Engineer: The surface our nanobody covers is mostly helical, with hydrophobic side chains among charged ones and a few loop residues alongside. It belongs to an anti-sigma factor antagonist from an Armatimonadota bacterium.

Target: MAEAWRVSRLQIEVKYQDNIPIIAASGECDLITSRKLKETIDNLIATGHCKIIFDFTNMTYIDSSGFRTLLDAKKKTSLKGGDIVLVSPSSPVERVYKLLHLDELIVRTDEVESAVQKLETLSCS

Starting nanobody: QVQLQESGGGLVQAGGSLRLSCAASGSIDSFPFRGWYRQAPGKQREFVAISTGGYTLEAGSVKGRFTISRDNAKNTVYLQMNSLEPEDTAVYYCNVFQGRYVYWGQGTQVTVSA

Folding the sequences together gives this model.
Amino acid sequence: MAEAWRVSRLQIEVKYQDNIPIIAASGECDLITSRKLKETIDNLIATGHCKIIFDFTNMTYIDSSGFRTLLDAKKKTSLKGGDIVLVSPSSPVERVYKLLHLDELIVRTDEVESAVQKLETLSCS
Amino acid sequence: QVQLQESGGGLVQAGGSLRLSCAASGSIDSFPFRGWYRQAPGKQREFVAISTGGYTLEAGSVKGRFTISRDNAKNTVYLQMNSLEPEDTAVYYCNVFQGRYVYWGQGTQVTVSA
Repeated sequence: MAEAWRVSRLQIEVKYQDNIPIIAASGECDLITSRKLKETIDNLIATGHCKIIFDFTNMTYIDSSGFRTLLDAKKKTSLKGGDIVLVSPSSPVERVYKLLHLDELIVRTDEVESAVQKLETLSCS
Repeated sequence: QVQLQESGGGLVQAGGSLRLSCAASGSIDSFPFRGWYRQAPGKQREFVAISTGGYTLEAGSVKGRFTISRDNAKNTVYLQMNSLEPEDTAVYYCNVFQGRYVYWGQGTQVTVSA
């Protein structure tokens, strides 16, 4: 039985490639569920990560709370010399990304491997 | 419904400063996502600055010269523009993103002469 999905409308899995965390988030990100995403990000930053990949391939809904969380992560990582990369955003994420013209702020790639390559050039402080 | 009104645009010489204001009315959340964008003739609208309520982010082309700030009591967001260059000439728009909706103002013209 898939009890985990019944507890939250947003599922988060943290994976690693070359010691860079990948946050794979699926489902609905809104005012309530974005708290889980924020907590995940803050824990990674508190344990020393400043380079984070967001895999939003399976995000079915996202609103201003979700994007606030994402942009706050961009700022927090940048202050430590790192960055975030958005990988393969789903249509709801892509719509807002384009509407807000975020291509100057948030690096976007089609694949995790490209995201890792872009982030590996950065030296965190 | 959210209504936005920009003000403070005008003609200024290169090296000068302007402060843009964007007053919001209507149903505004406690921590509205606010931004400034600009569109030069013949170009796409581009990001200038965003305030998430807790943090600010600025486009690389304006970093160090432009500062977004807000006065929550007045439901107003500001863009302080210093060291203006002719390349900053554009219509400047503010927005609010709350829930799933983005609201835009009508824009205010900024013209920077050499």

Analyst: Every structure and effect on binding here is computed by a predictive model rather than measured. Numbering runs sequentially along each chain, without an antibody scheme. Mutations are always in the binder, and each mutant is compared with the parent, the best design so far.

Engineer: What does Y55V/L57F/F97L/R100P do?

Analyst: It is predicted to bind more tightly and becomes the parent. In CDR2, F57 covers the same target residues as the leucine, L71, K74, K75 and L105, while V55 keeps only K75. In CDR3, L97 retains target S64, F67, V96 and L100, and P100 trades a backbone hydrogen bond to target R95 for contact with Y61. No single mutation can take the credit.

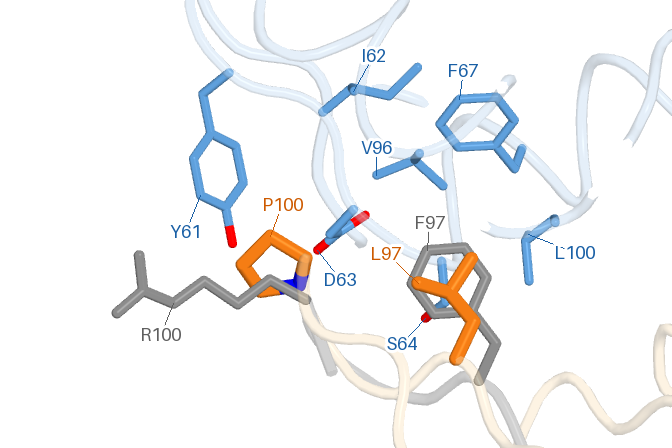
F97L and R100P near target Y61, F67, V96 and L100, with old side chains gray, new ones orange and target residues blue. These views use one predicted model apiece and draw its polar contacts as dashes; the text follows the consensus of the predictions, so the two can differ.

Engineer: How about V55N/L97H?

Analyst: That ranks far lower. N55 adds a hydrogen bond to target D72, but H97 loses target F67 and V96, and binder G99 loses its backbone bond to target S64. Histidine may be too polar for this hydrophobic patch.

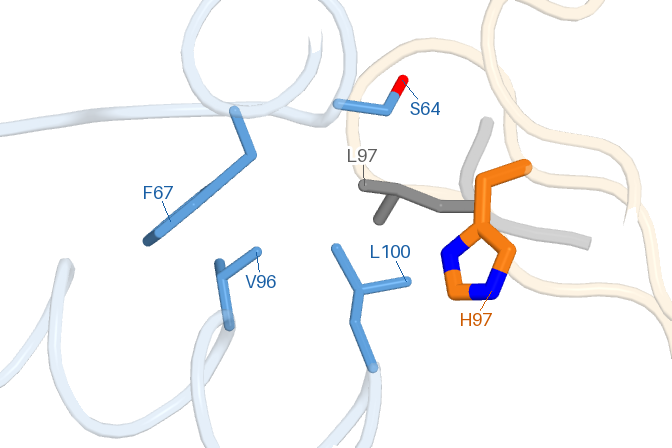
L97H beside target S64, F67, V96 and L100.

Engineer: And F33M/T52D/F57D/N95F?

Analyst: The modelled interaction gets much weaker. D52 forms a salt bridge with target R68, M33 in CDR1 also touches that arginine, and F95 reaches target L100. However, D57 holds none of the ring's contacts, a loss that plausibly outweighs those gains.

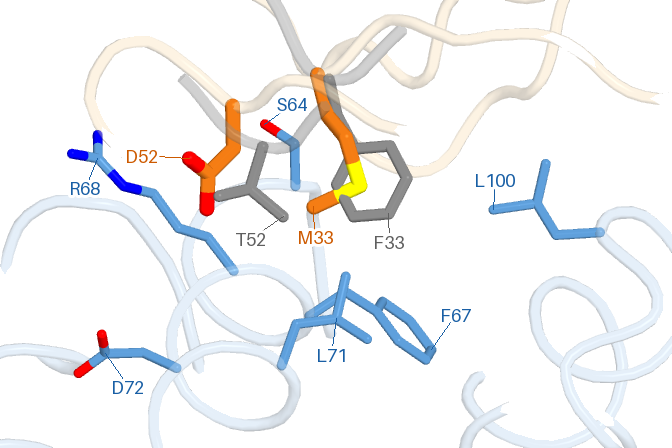
F33M and T52D near target F67, R68 and L71.

Engineer: What happens with F57S/L97Q/P100F/V102W?

Analyst: It is expected to be a far weaker binder. The prediction cannot place it reliably on the target, so there are no new contacts to interpret. Making the hydrophobic positions 57 and 97 polar is a possible cause.

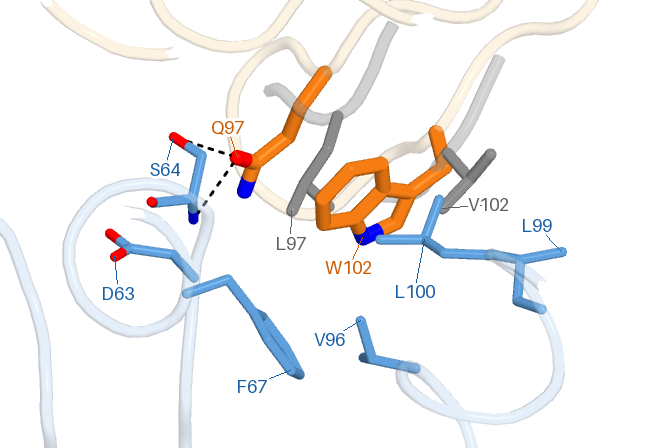
L97Q and V102W with target F67, V96, L99 and L100.

Engineer: What about F33H/T52N/F57Y/G99P?

Analyst: This mutant is predicted to bind more weakly. Y57 preserves the ring's contacts, but H33 and N52 both let go of target L71. P99 loses the backbone bond to target S64, perhaps because proline has no amide hydrogen and restricts the loop's shape.

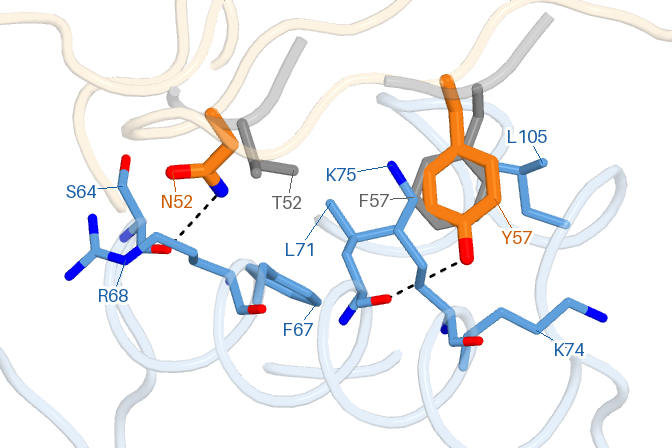
F57Y and T52N near target S64, R68, L71 and K75.

Engineer: How does F31Y/L97M compare?

Analyst: It ranks about the same, so the parent stays. Position 31 bonds to target R68 through its backbone, which tyrosine does too. Like leucine, M97 lies against target F67 and V96, suggesting that a flexible hydrophobic chain is acceptable there.

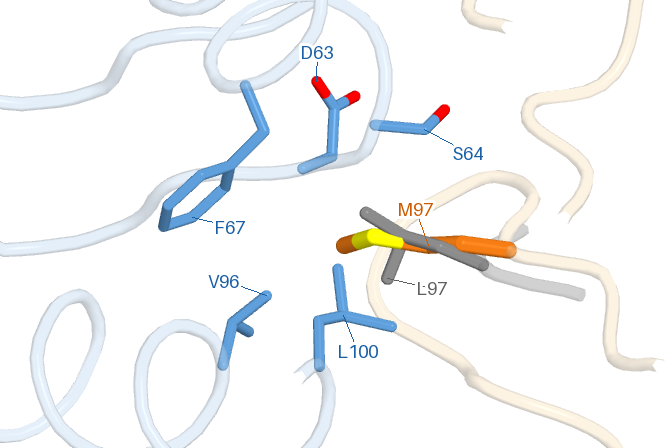
L97M beside target D63, S64, F67, V96 and L100.

Engineer: What is the effect of F57W/P100I?

Analyst: It ranks lower than the parent. W57 keeps target K74, K75 and L105 but loses L71, so the larger ring may fit less snugly. I100 still meets target Y61 and adds D63, while binder L97 loses target F67.

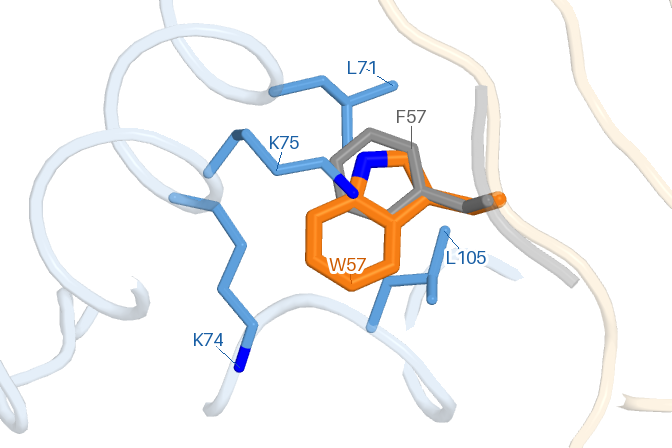
F57W beside target L71, K74, K75 and L105.

Engineer: And F31Y/T52A/N95T/V102A?

Analyst: Together they are predicted to impair binding severely. A52 still touches target R68 and L71, but Y31 and T95 have no stable partner. The shorter A102 keeps target L99 while losing L100, and binder L97 slips off target F67. Thinner hydrophobic coverage may be responsible.

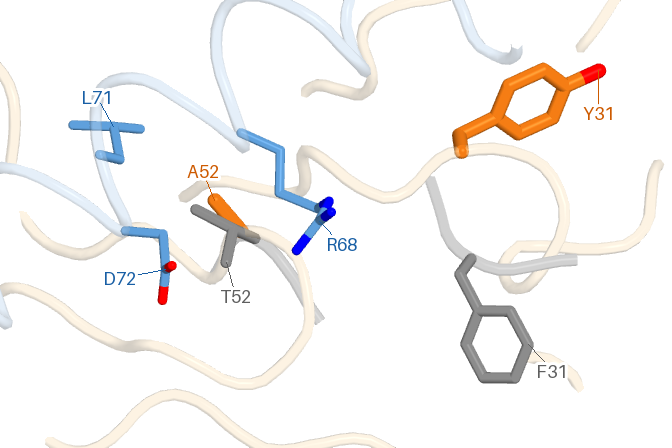
T52A and F31Y near target R68, L71 and D72.

Engineer: What comes of F33N/T52E?

Analyst: A much weaker binder is expected. N33 exchanges hydrophobic packing for a hydrogen bond to the backbone of target S64, and binder F47 loses target L105. E52 pairs with target R68, so again a salt bridge there is not enough.

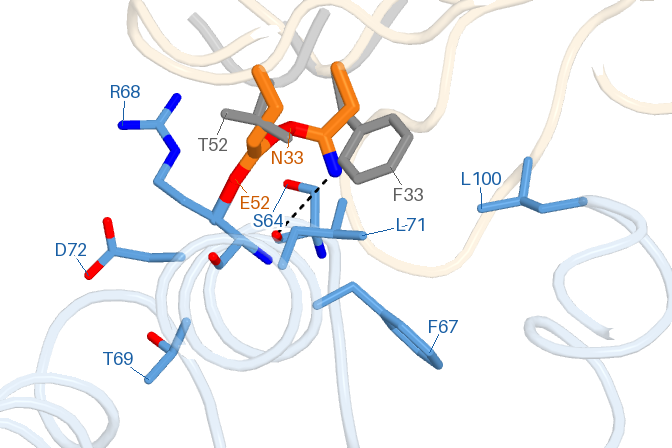
T52E and F33N near target S64, F67, R68, L71 and L100.

Engineer: What about F33V/T56D?

Analyst: The modelled interaction gets stronger, making this the new parent. V33 leaves target F67, L71 and L100 to rest against R68, so the aromatic ring appears dispensable. Binder T52 regains a hydrogen bond to target D72 that the starting design has. D56 keeps the backbone bond to target K75, and its negative charge may suit that lysine, though the two mutations' effects cannot be separated.

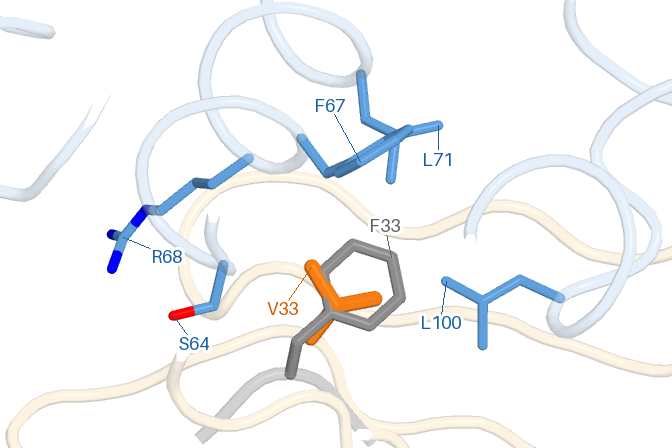
F33V beside target F67, R68, L71 and L100.

Engineer: How does P32A/I50R/F57E/V102I fare?

Analyst: It ranks far below the parent. E57 keeps only target L105, giving up L71, K74 and K75. R50 bonds to the backbone of target L100 but brings a charge among leucines. Either could be costly, whereas A32 and I102 leave their positions' contacts unchanged.

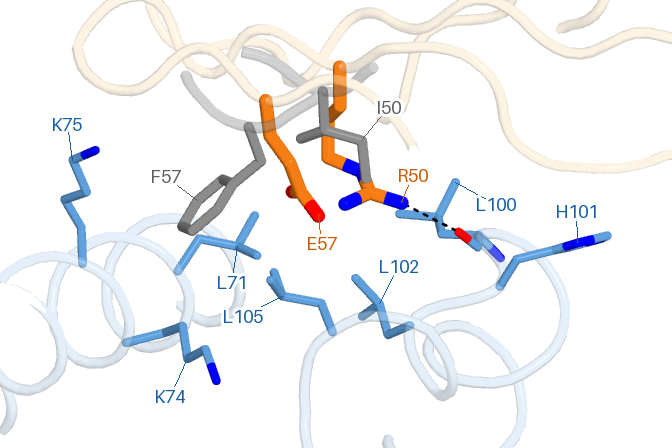
F57E and I50R near target L71, K74, K75, L100 and L105.

Engineer: And D56E/L97Y/Q98M/G99S?

Analyst: Binding is predicted to be much weaker. E56 keeps the bond to target K75, and Y97 covers everything the leucine does. S99 replaces glycine's backbone bond to target S64 with a side-chain one, and binder P100 loses target Y61. The larger residues may disturb how CDR3 sits.

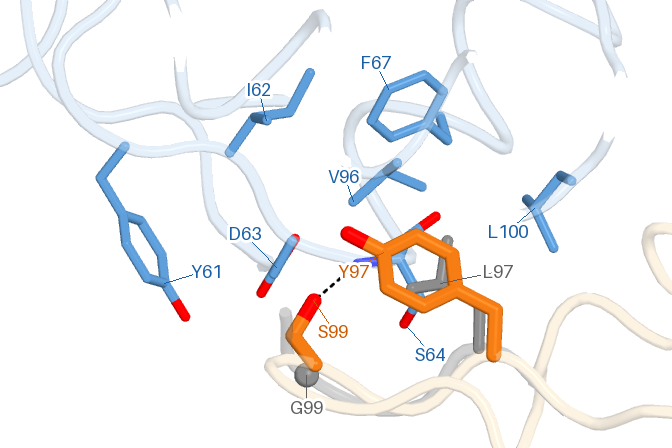
L97Y and G99S near target Y61, D63, S64 and F67.

Engineer: What does F31D/A59K do?

Analyst: The modelled interaction is essentially unchanged, and the parent stays. D31 loses the backbone bond to target R68, while K59 gains a salt bridge with target E104. These may cancel, or both may matter little.

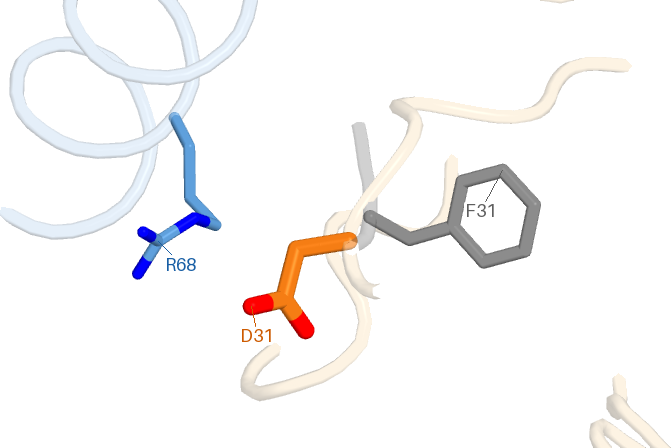
F31D beside target R68.

Engineer: And F31D/G54L?

Analyst: It ranks about level with the parent and is not kept. D31 again only grazes target R68, and L54 just brushes target D72. With little to compensate for its loss, the bond from position 31 seems a minor contributor.

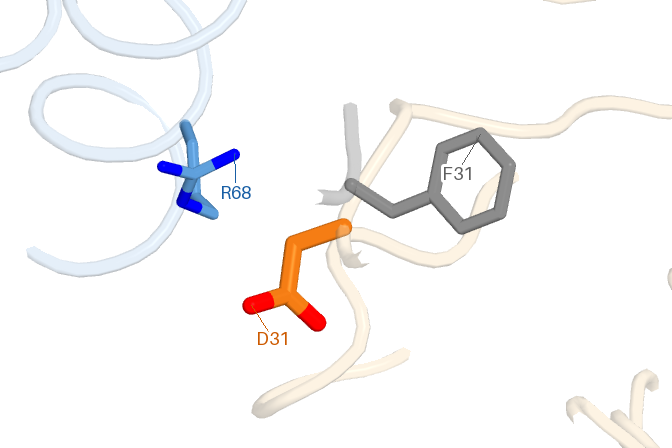
F31D with target R68.

Engineer: What about I50A/G54Y/D56N/F57N?

Analyst: This one is expected to be a much weaker binder. The nanobody shifts on the target, with N57 bonding to target E104 in place of the ring's packing. Y54 reaches target K75, but A50 and N56 make no lasting contact. The new polar bonds seem a poor substitute for hydrophobic coverage.

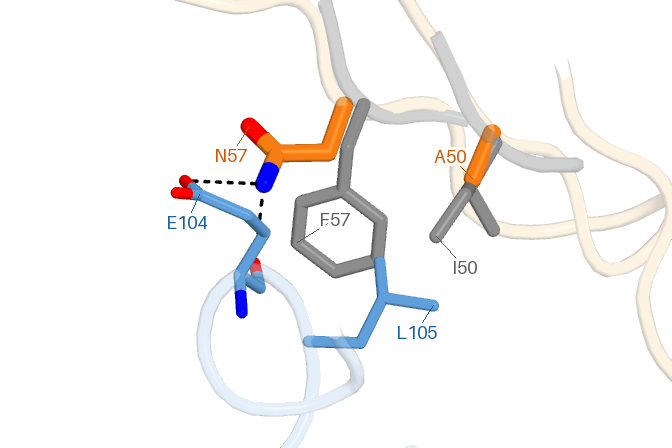
F57N and I50A near target E104 and L105, with the old binder laid onto the new pose.

Engineer: How about I50L/T52I/N95Y/L97W?

Analyst: That combination is predicted to impair binding greatly. I52 lacks the hydroxyl that bonds to target D72, and binder F31 and V33 lose target R68. Yet L50, Y95 and W97 all find hydrophobic partners, so the contacts explain the size of the drop poorly. Crowding is one possibility.

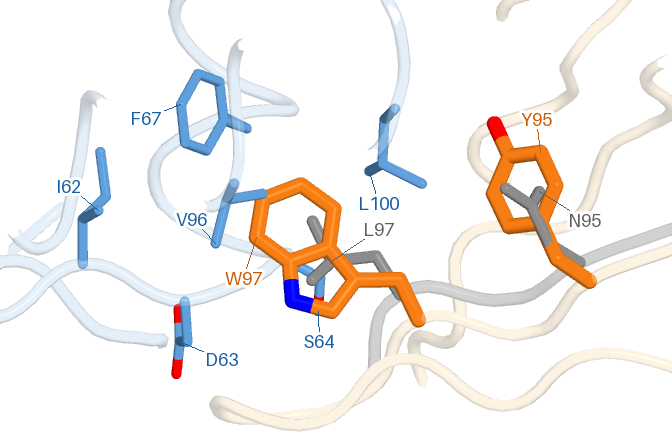
L97W and N95Y near target F67, V96 and L100.

Engineer: And T52D/G54Y/N95V/V102K?

Analyst: It ranks far lower, and its placement is too uncertain to assign contacts. D52 may be repelled by target D72, and K102 puts a charge where valine meets target L99 and L100, but both explanations are conjecture.

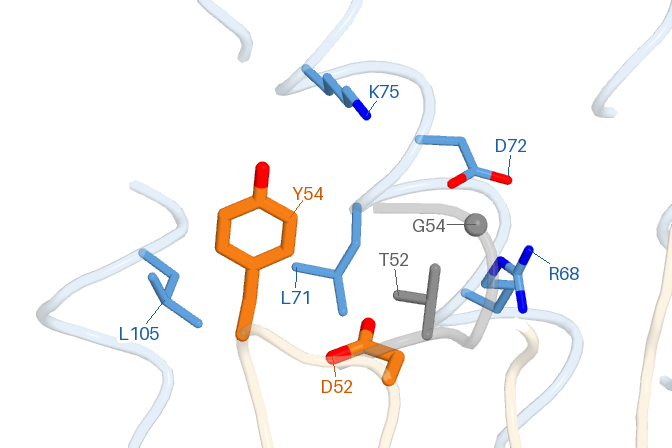
T52D and G54Y with target R68, L71, D72 and K75.

Engineer: Which design is best overall?

Analyst: The one carrying F33V/Y55V/T56D/L57F/F97L/R100P. It is predicted to bind more tightly than the start, with a confidently modelled interface.

Final nanobody: QVQLQESGGGLVQAGGSLRLSCAASGSIDSFPVRGWYRQAPGKQREFVAISTGGVDFEAGSVKGRFTISRDNAKNTVYLQMNSLEPEDTAVYYCNVLQGPYVYWGQGTQVTVSA

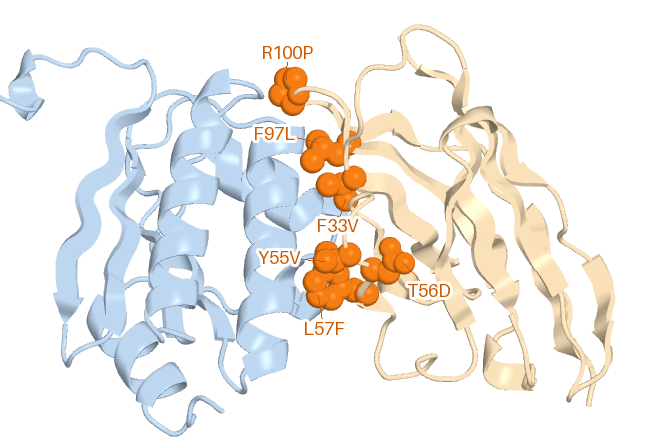
The final complex, with the target pale blue, the binder pale orange and side chains that differ from the start as orange spheres.

Engineer: What does this target want from a binder?

Analyst: The predictions favor hydrophobic side chains on two patches: phenylalanine at binder position 57, against target L71, K74, K75 and L105, and leucine or methionine at 97, against target F67 and V96. Around them, they favor binder T52 bonding to target D72, G99 pairing backbones with target S64, P100 against target Y61, and V102 against target L99 and L100. Small valines serve at 33 and 55, with D56 beside target K75. The framework contributes too, with Y37, R45 and F47 covering target L100, H101, E104 and L105.

They disfavor trading the ring at 57 for a small polar or acidic side chain, putting polar or very bulky residues at 97, and replacing T52 or G99, even when a new salt bridge or hydrogen bond results. Every mutant combines several mutations, so these preferences for individual positions remain inferences.